Student: What stands out at this site on the target, RNA pyrophosphohydrolase from Gammaproteobacteria?

Tutor: A tryptophan on a helix, offering a broad ring for packing and an NH for hydrogen bonding.

Student: Here is the target: MIDSQGYRANVGIILCSQGKVLWGKRVRQDAWQFPQGGLDDENENVDDCLYRELHEEIGLKREDVSIIKSTKHWLRYKLPRHMIRAGTGENFIGQKQKWYLLKLKSDESNINLNASDSPEFDGWEWVNYWYPLRYVVSFKREVYRQALKELSYSFFNLSYNKKAYLDCLYVSPHKEKKSKR

And the starting minibinder: MRFLSAEERRLREREDKQMQMLFFIYYWMRENGASKEEIIQAFLSLLKNGKISPDDFELAIEIFFDDDDDDDDQ

The predicted pose of the binder on its target:
């Protein structure tokens, strides 16, 4: 559960579909985050934890997604002191996370925030890939930055046709017009 | 529940579109062999020409060009 350095092992989920990522609103809090959840112990298979948390928090099954990439190393953050006292009262100082980029293969109607007896979220939205970095709670921001950066190339390749994308960015002076109306 | 005005929604959408543009320019230039310095100069040009805001430029530098050399995939 908590390692010798005081970190609880945890999995983060970046679920993407059609060029956007799932962003969840926490129950009873006016705060948004990516799905995440803890390993049952230090020896649990991280992929098994991923699929368990995927189902518990957003109701998706293993066949509903493909794993595109995961982060190479644990990414650590410390909790604010007041949250440590509220959370456990143990030798707990923060979390260490492995992050997964998943592609949704099934219809988004399969998303079910009430799949467990203790829902984490009461709402969700599709947002652009970097949107969460501006709005996540401050103590998670650096881990989000590192995870999003490490997975961003895989997301880019997954989500966009490079030719159509370049056409959107191309600002030709007067040689080429994209629309004739 | 958080309440966003129409003005706040439009601001967030504009900021997201600018970051999306910088994200794609970064990887497109990398795939075409551009150096980190060449990409920074492209972003500086966009800033100087008013195509992106200073806040978006600073965020893009933090995301893609922080002093940590965590990736060496160029």
């Amino acid at each position: 559960m908590i390692d010798s350095q005081g970190y609880r092992a945890n999995v983060g989920i970046i679920l993407c579909s059609q060029g956007k990522v799932l962003w969840g609103k926490r129950v009873r809090q006016d705060a948004w985050q990516f799905p995440q959840g803890g390993l049952d112990d230090e020896n649990e298979n991280v992929d098994d934890c991923l699929y368990r948390e995927l189902h518990e928090e957003i109701g998706l099954k293993r066949e509903d997604v493909s794993i595109i990439k995961s982060t190479k190393h644990w990414l650590r953050y410390k909790l604010p002191r007041h949250m440590i006292r509220a959370g456990t009262g143990e030798n707990f100082i923060g979390q260490k996370q492995k992050w997964y980029l998943l592609k949704l293969k099934s219809d988004e109607s399969n998303i079910n925030l009430n799949a467990s007896d203790s829902p984490e979220f009461d709402g969700w939205e599709w947002v652009n890939y970097w949107y969460p970095l501006r709005y996540v709670v401050s103590f998670k921001r650096e881990v989000y930055r590192q995870a999003l950066k490490e997975l961003s190339y895989s997301f880019f390749n997954l989500s966009y046709n490079k030719k159509a994308y370049l056409d959107c960015l191309y600002v030709s002076p007067h040689k080429e017009k994209k629309s004739k109306r | 529940m958080r309440f966003l005005s129409a003005e706040e929604r439009r601001l967030r959408e504009r900021e997201d579109k600018q970051m999306q543009m910088l994200f794609f320019i970064y990887y497109w230039m990398r795939e075409n062999g551009a150096s980190k310095e060449e990409i920074i100069q492209a972003f500086l040009s966009l800033l100087k020409n008013g195509k992106i805001s200073p806040d978006d430029f600073e965020l893009a530098i933090e995301i893609f060009f922080d002093d940590d050399d965590d990736d060496d995939d160029q």

Tutor: That tryptophan is the target's W130. In what follows, residues numbered above 100 are the target's, and changes are always the binder's. None of these binders has been made or assayed, so structures and outcomes are all predictions. Each variant is compared with the reference, the best design so far.

Student: How does Q20N, in the first helix, change binding?

Tutor: It boosts predicted binding and becomes the reference. Glutamine only grazes N128, while asparagine hydrogen-bonds to it and packs against F156 and Y165. The shorter amide seems to fit better, though the binder also shifts, giving its R12 a salt bridge to E125.

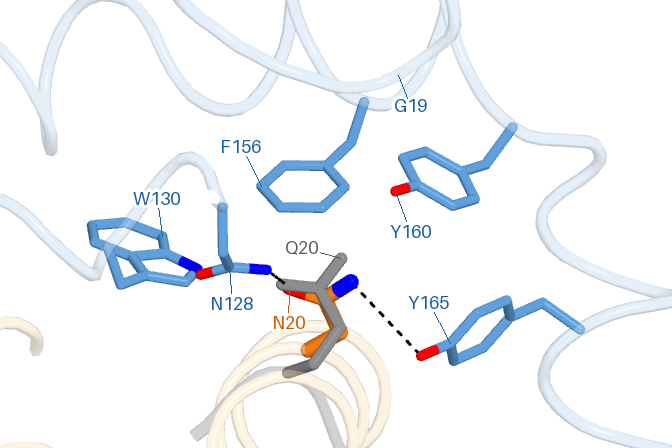
Q20N with target residues including N128, F156 and Y165; the old side chain is gray, the new one orange and the target's residues blue. The close-ups each come from a single predicted structure, whose polar contacts are dashed; the description keeps to bonds found in a majority of the models.

Student: Does D16N+I25M, in the same helix, retain less affinity than the reference?

Tutor: Yes, it is predicted to retain less. N16 keeps the aspartate's packing on N128 and adds Y131 packing and hydrogen bonds to N128 and R134. M25 loses a faint contact with L166, and the R12–E125 salt bridge breaks. Local gains may be outweighed by losses elsewhere, but neither change can be singled out.

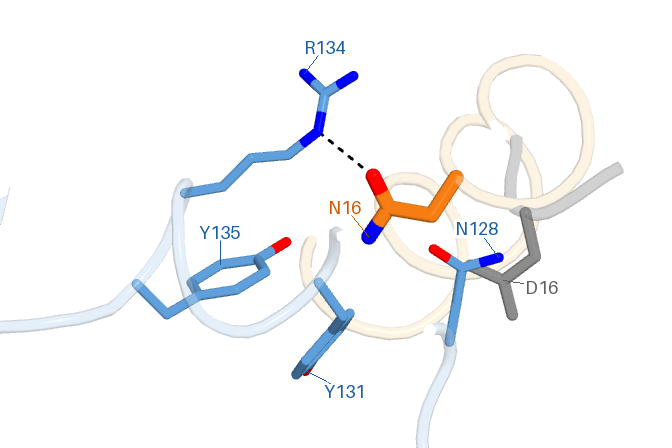
D16N with the target's N128, Y131, R134 and Y135.

Student: Should Q74N keep, gain or lose binding?

Tutor: It is likely to keep it. Neither amide at the tip of the tail makes steady contact with the target.

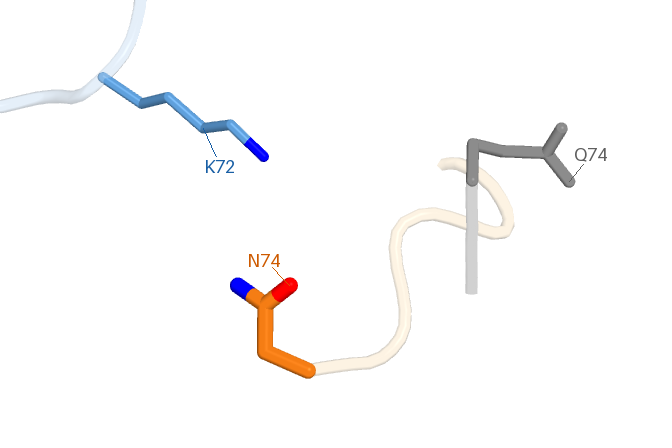
Q74N with the target's K72, the old binder laid onto the new pose.

Student: What does F64S, in the third helix, do to binding?

Tutor: It erodes predicted binding. Phenylalanine packs on W130 and makes a backbone hydrogen bond with K149, while serine holds neither. The neighboring I63 also loses L133 and R145, so the ring may steady this whole stretch.

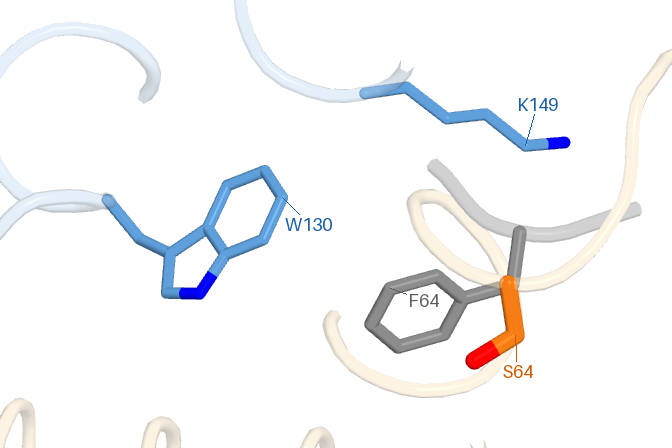
F64S with the target's W130 and K149.

Student: Is affinity lower with F24L+Y27H, back in the first helix?

Tutor: Yes, the predicted affinity drops. F24 lies against F156, Y160, K162, Y165 and L166, whereas leucine reaches only Y165. Histidine keeps the tyrosine's contact with Y153 but loses K162. Together, the smaller side chains seem to cover too little of this aromatic surface.

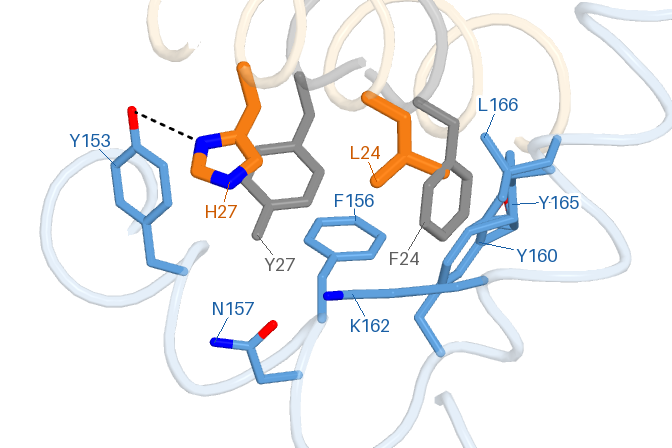
F24L+Y27H with target residues including Y153, F156, K162 and Y165.

Student: What is expected of F24L+Y27M: a gain, a loss or neither?

Tutor: Binding is likely to hold. This time L24 keeps F156, Y160 and Y165, and M27 packs on Y153 and F156 while giving up K162. Flexible methionine may help leucine cover the patch.

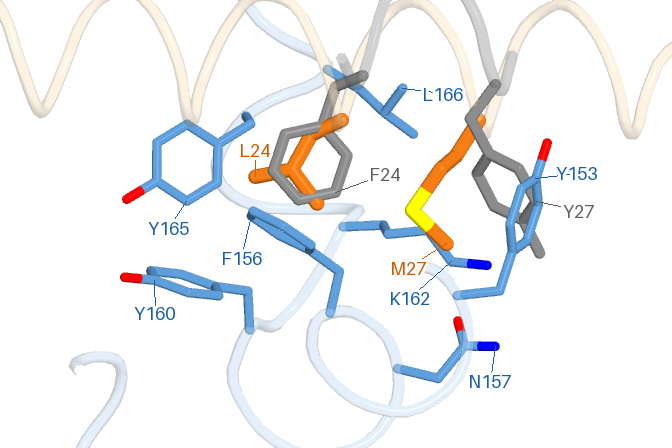
F24L+Y27M with target residues including Y153, F156, Y160 and Y165.

Student: How does Y27H alone affect binding?

Tutor: It leaves predicted binding about as is. Histidine again keeps Y153 and loses K162, while other contacts are traded as the binder shifts. Each change in F24L+Y27H is tolerated in another setting, so that loss probably comes from the combination.

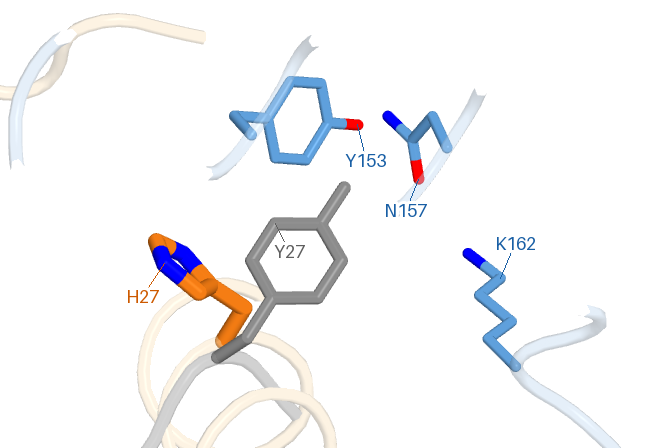
Y27H with the target's Y153, N157 and K162.

Student: Does M21I+I63R hold less affinity?

Tutor: Yes, far less is predicted, and no reliable bound arrangement emerges. In the reference, M21 only brushes Y165, L169 and V171, whereas I63 packs on W130 and L133 and makes a backbone hydrogen bond with R145. A positive charge in that greasy spot, near target arginines, is the plausible culprit, although it is not isolated.

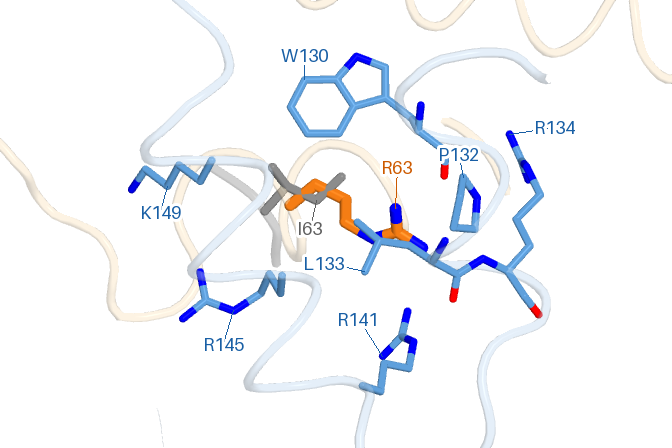
I63R laid onto the earlier design's pose, with target residues including W130, L133 and R145.

Student: Which way should binding go with M1V?

Tutor: It is expected to stay level. Neither methionine nor valine has a lasting target contact at this loose end.

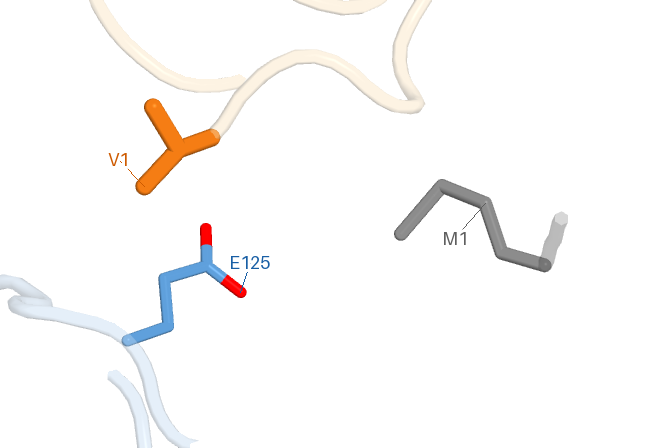
M1V with the target's E125, the old binder laid onto the new pose.

Student: Explain what F24M+Y27L does to binding.

Tutor: It sharply erodes predicted binding. M24 keeps F156 and Y165 but loses Y160, K162 and L166, and L27 keeps only Y153. Coverage thins again, though the contacts do not explain so large a fall. Losing both rings is not a sufficient reason, since F24L+Y27M is tolerated.

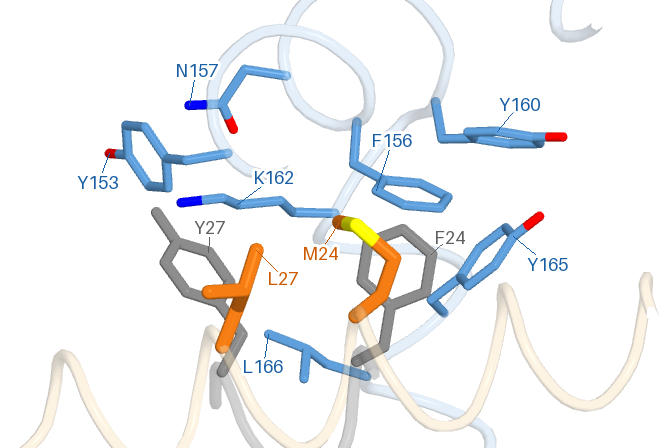
F24M+Y27L with target residues including Y153, F156, Y160 and Y165.

Student: Does R12K+F64L retain less affinity?

Tutor: Yes, much less is predicted, and the binder finds no convincing placement. R12 normally pairs with E125 and rests on Y131, while F64 rests on W130. Lysine keeps the charge and leucine the greasiness, but each gives up a flat group suited to lying against a ring. This pair cannot show which matters.

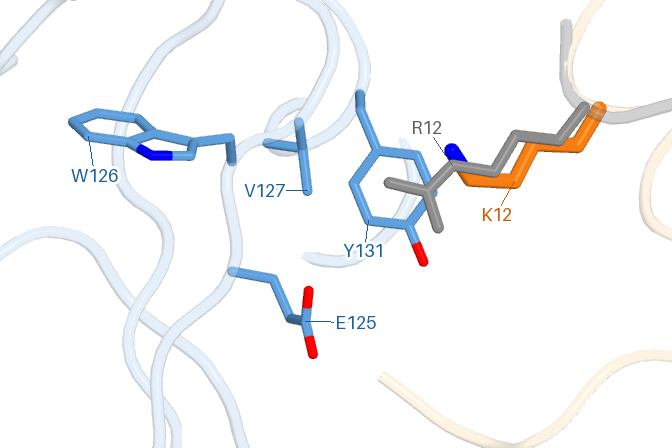
R12K with the target's E125, W126, V127 and Y131.

Student: Is F23S expected to keep, gain or lose binding?

Tutor: It is likely to gain, and it becomes the reference, with Q20N retained. Phenylalanine packs on W130, S152, Y153 and F156. Serine keeps F156 and hydrogen-bonds to W130, while the binder's Y27 gains packing and a hydrogen bond with S152. A small polar group may let the first helix settle more favorably.

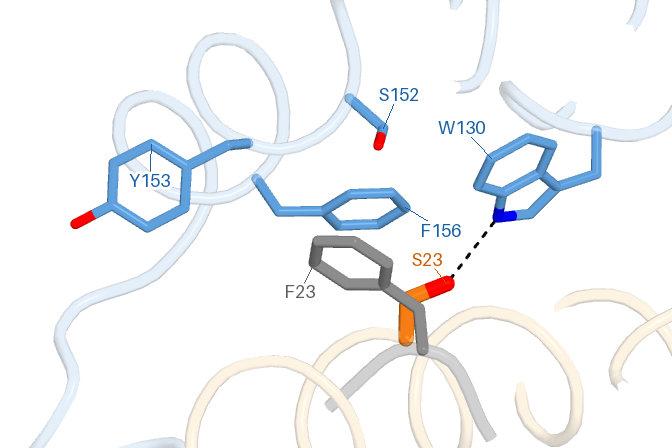
F23S with the target's W130, S152, Y153 and F156.

Student: How does I63A change binding?

Tutor: It weakens predicted binding. Isoleucine spans W130 and L133, but alanine reaches only W130, presumably leaving the hydrophobic spot underfilled. A salt bridge from the binder's E31 to K162 also disappears.

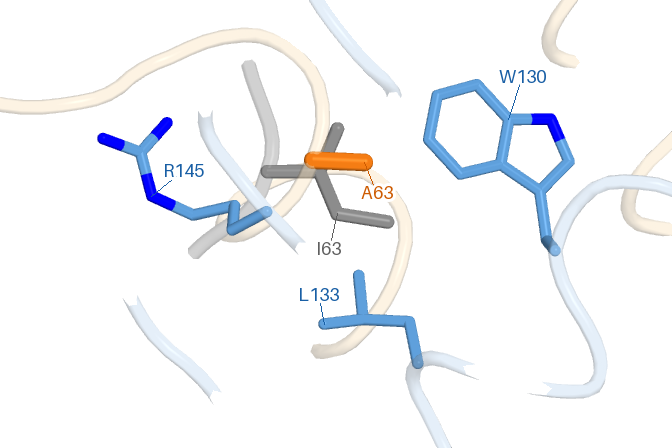
I63A with the target's W130, L133 and R145.

Student: Is less affinity left with Y27F+D56S?

Tutor: No, it is predicted to hold more, and both changes join the reference. F27 gives up the hydrogen bond to S152 but keeps packing on S152 and Y153 and adds F156. In the third helix, S56 merely skims R134, where aspartate makes a salt bridge. Fuller aromatic packing may outweigh the lost polar bonds, but the credit cannot be divided.

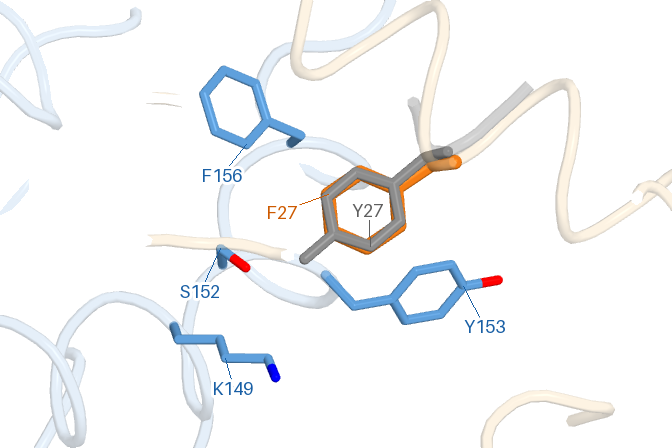
Y27F with the target's K149, S152, Y153 and F156.

Student: What is the outlook for E38Q+D72E?

Tutor: Binding is likely to stay about the same. Position 38 in the second helix and position 72 in the tail have no steady target contact before or after.

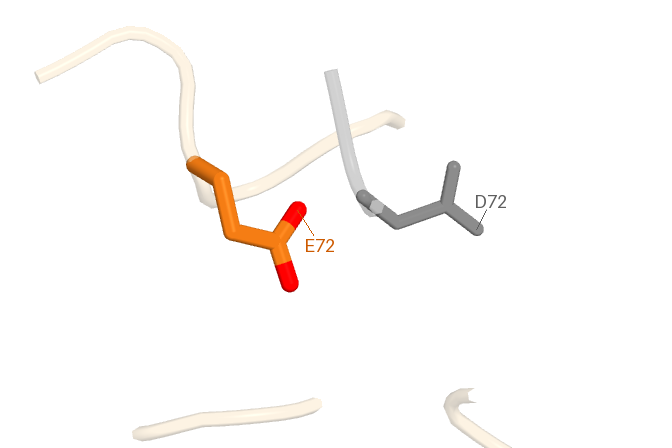
D72E, with the old binder laid onto the new pose and no target residue close enough to draw.

Student: What does F64L do on its own?

Tutor: It cuts predicted binding severely. Phenylalanine packs on W130, which leucine hardly reaches. The binder's L59 also loses L133, and I63 its backbone bond to R145. Together with F64S, this suggests the position needs a ring. It could also account for R12K+F64L, leaving the effect of R12K unknown.

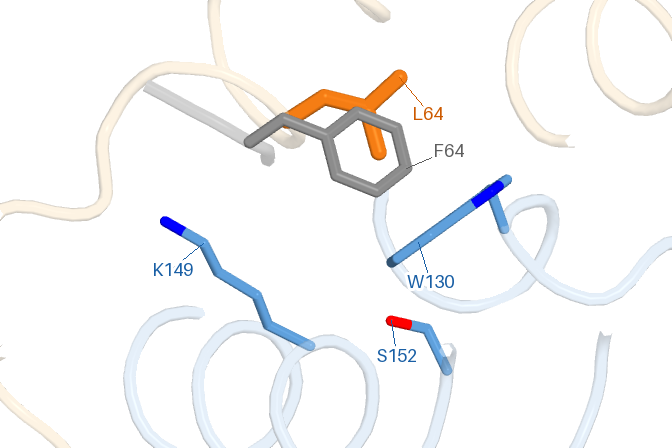
F64L with the target's W130, K149 and S152.

Student: Does D72E alone lower affinity?

Tutor: No, the predicted affinity is about the same. Neither acid engages the target steadily, and a backbone hydrogen bond gained between F64 and K149 brings no clear benefit.

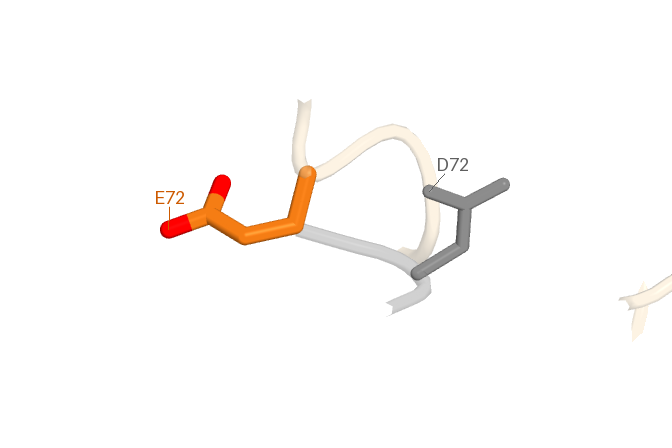
D72E, the old binder laid onto the new pose, with no target residue within drawing range.

Student: Should A42E, in the second helix, keep, gain or lose binding?

Tutor: It is likely to keep it. Alanine has no steady contact, and glutamate only grazes Y170. The binder's I25 picks up packing on Y170, to little effect.

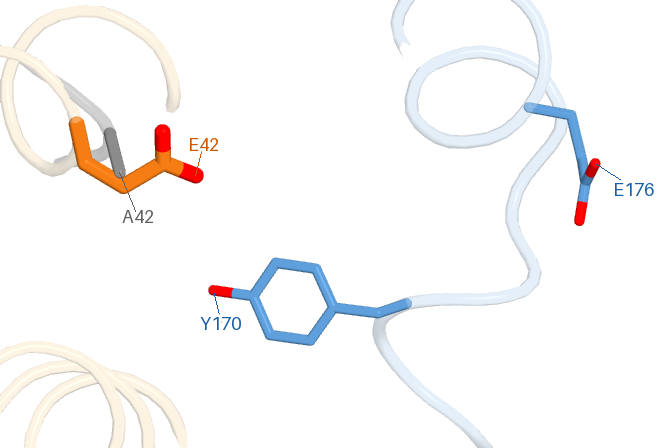
A42E with the target's Y170 and E176.

Student: Which design comes out best overall?

Tutor: The one carrying Q20N+F23S+Y27F+D56S. It is predicted to bind far better than the start, with a confidently modelled interface.

Its sequence is: MRFLSAEERRLREREDKQMNMLSFIYFWMRENGASKEEIIQAFLSLLKNGKISPDSFELAIEIFFDDDDDDDDQ

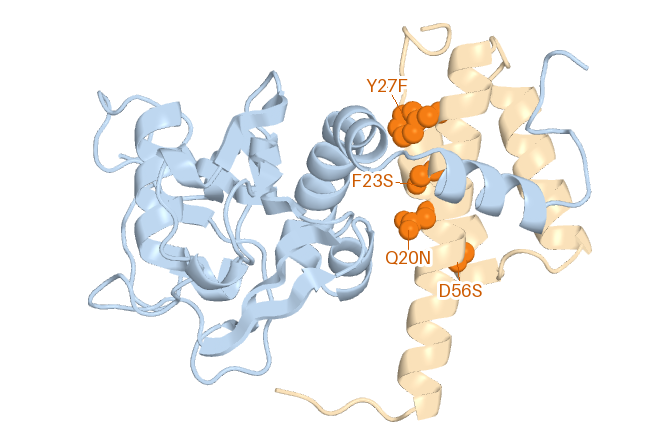
The final complex, with the target pale blue, the binder pale orange and the side chains that differ from the start as orange spheres.

Student: So what does this target want from a binder?

Tutor: The predictions favor a hydrophobic grip around W130, with phenylalanine at 64 and a substantial nonpolar side chain at 63, such as isoleucine, that also reaches L133. Along the first helix, they favor small polar residues at 20 and 23, with asparagine bonding to N128 and serine to W130. Phenylalanines at 24 and 27 cover Y153, F156 and Y160, although some substitutes are tolerated and the advantage of F27 appears only alongside D56S.

Around this core, the modelled salt bridges join the binder's R12 to E125, E62 to R141, and D67 to R145 and K149, though their individual worth is not established. The predictions argue against shrinking 63 or 64, probably against a positive charge at 63, and for caution in replacing 24 and 27 together. The changes tried at the chain ends and in the second helix offer no predicted gain.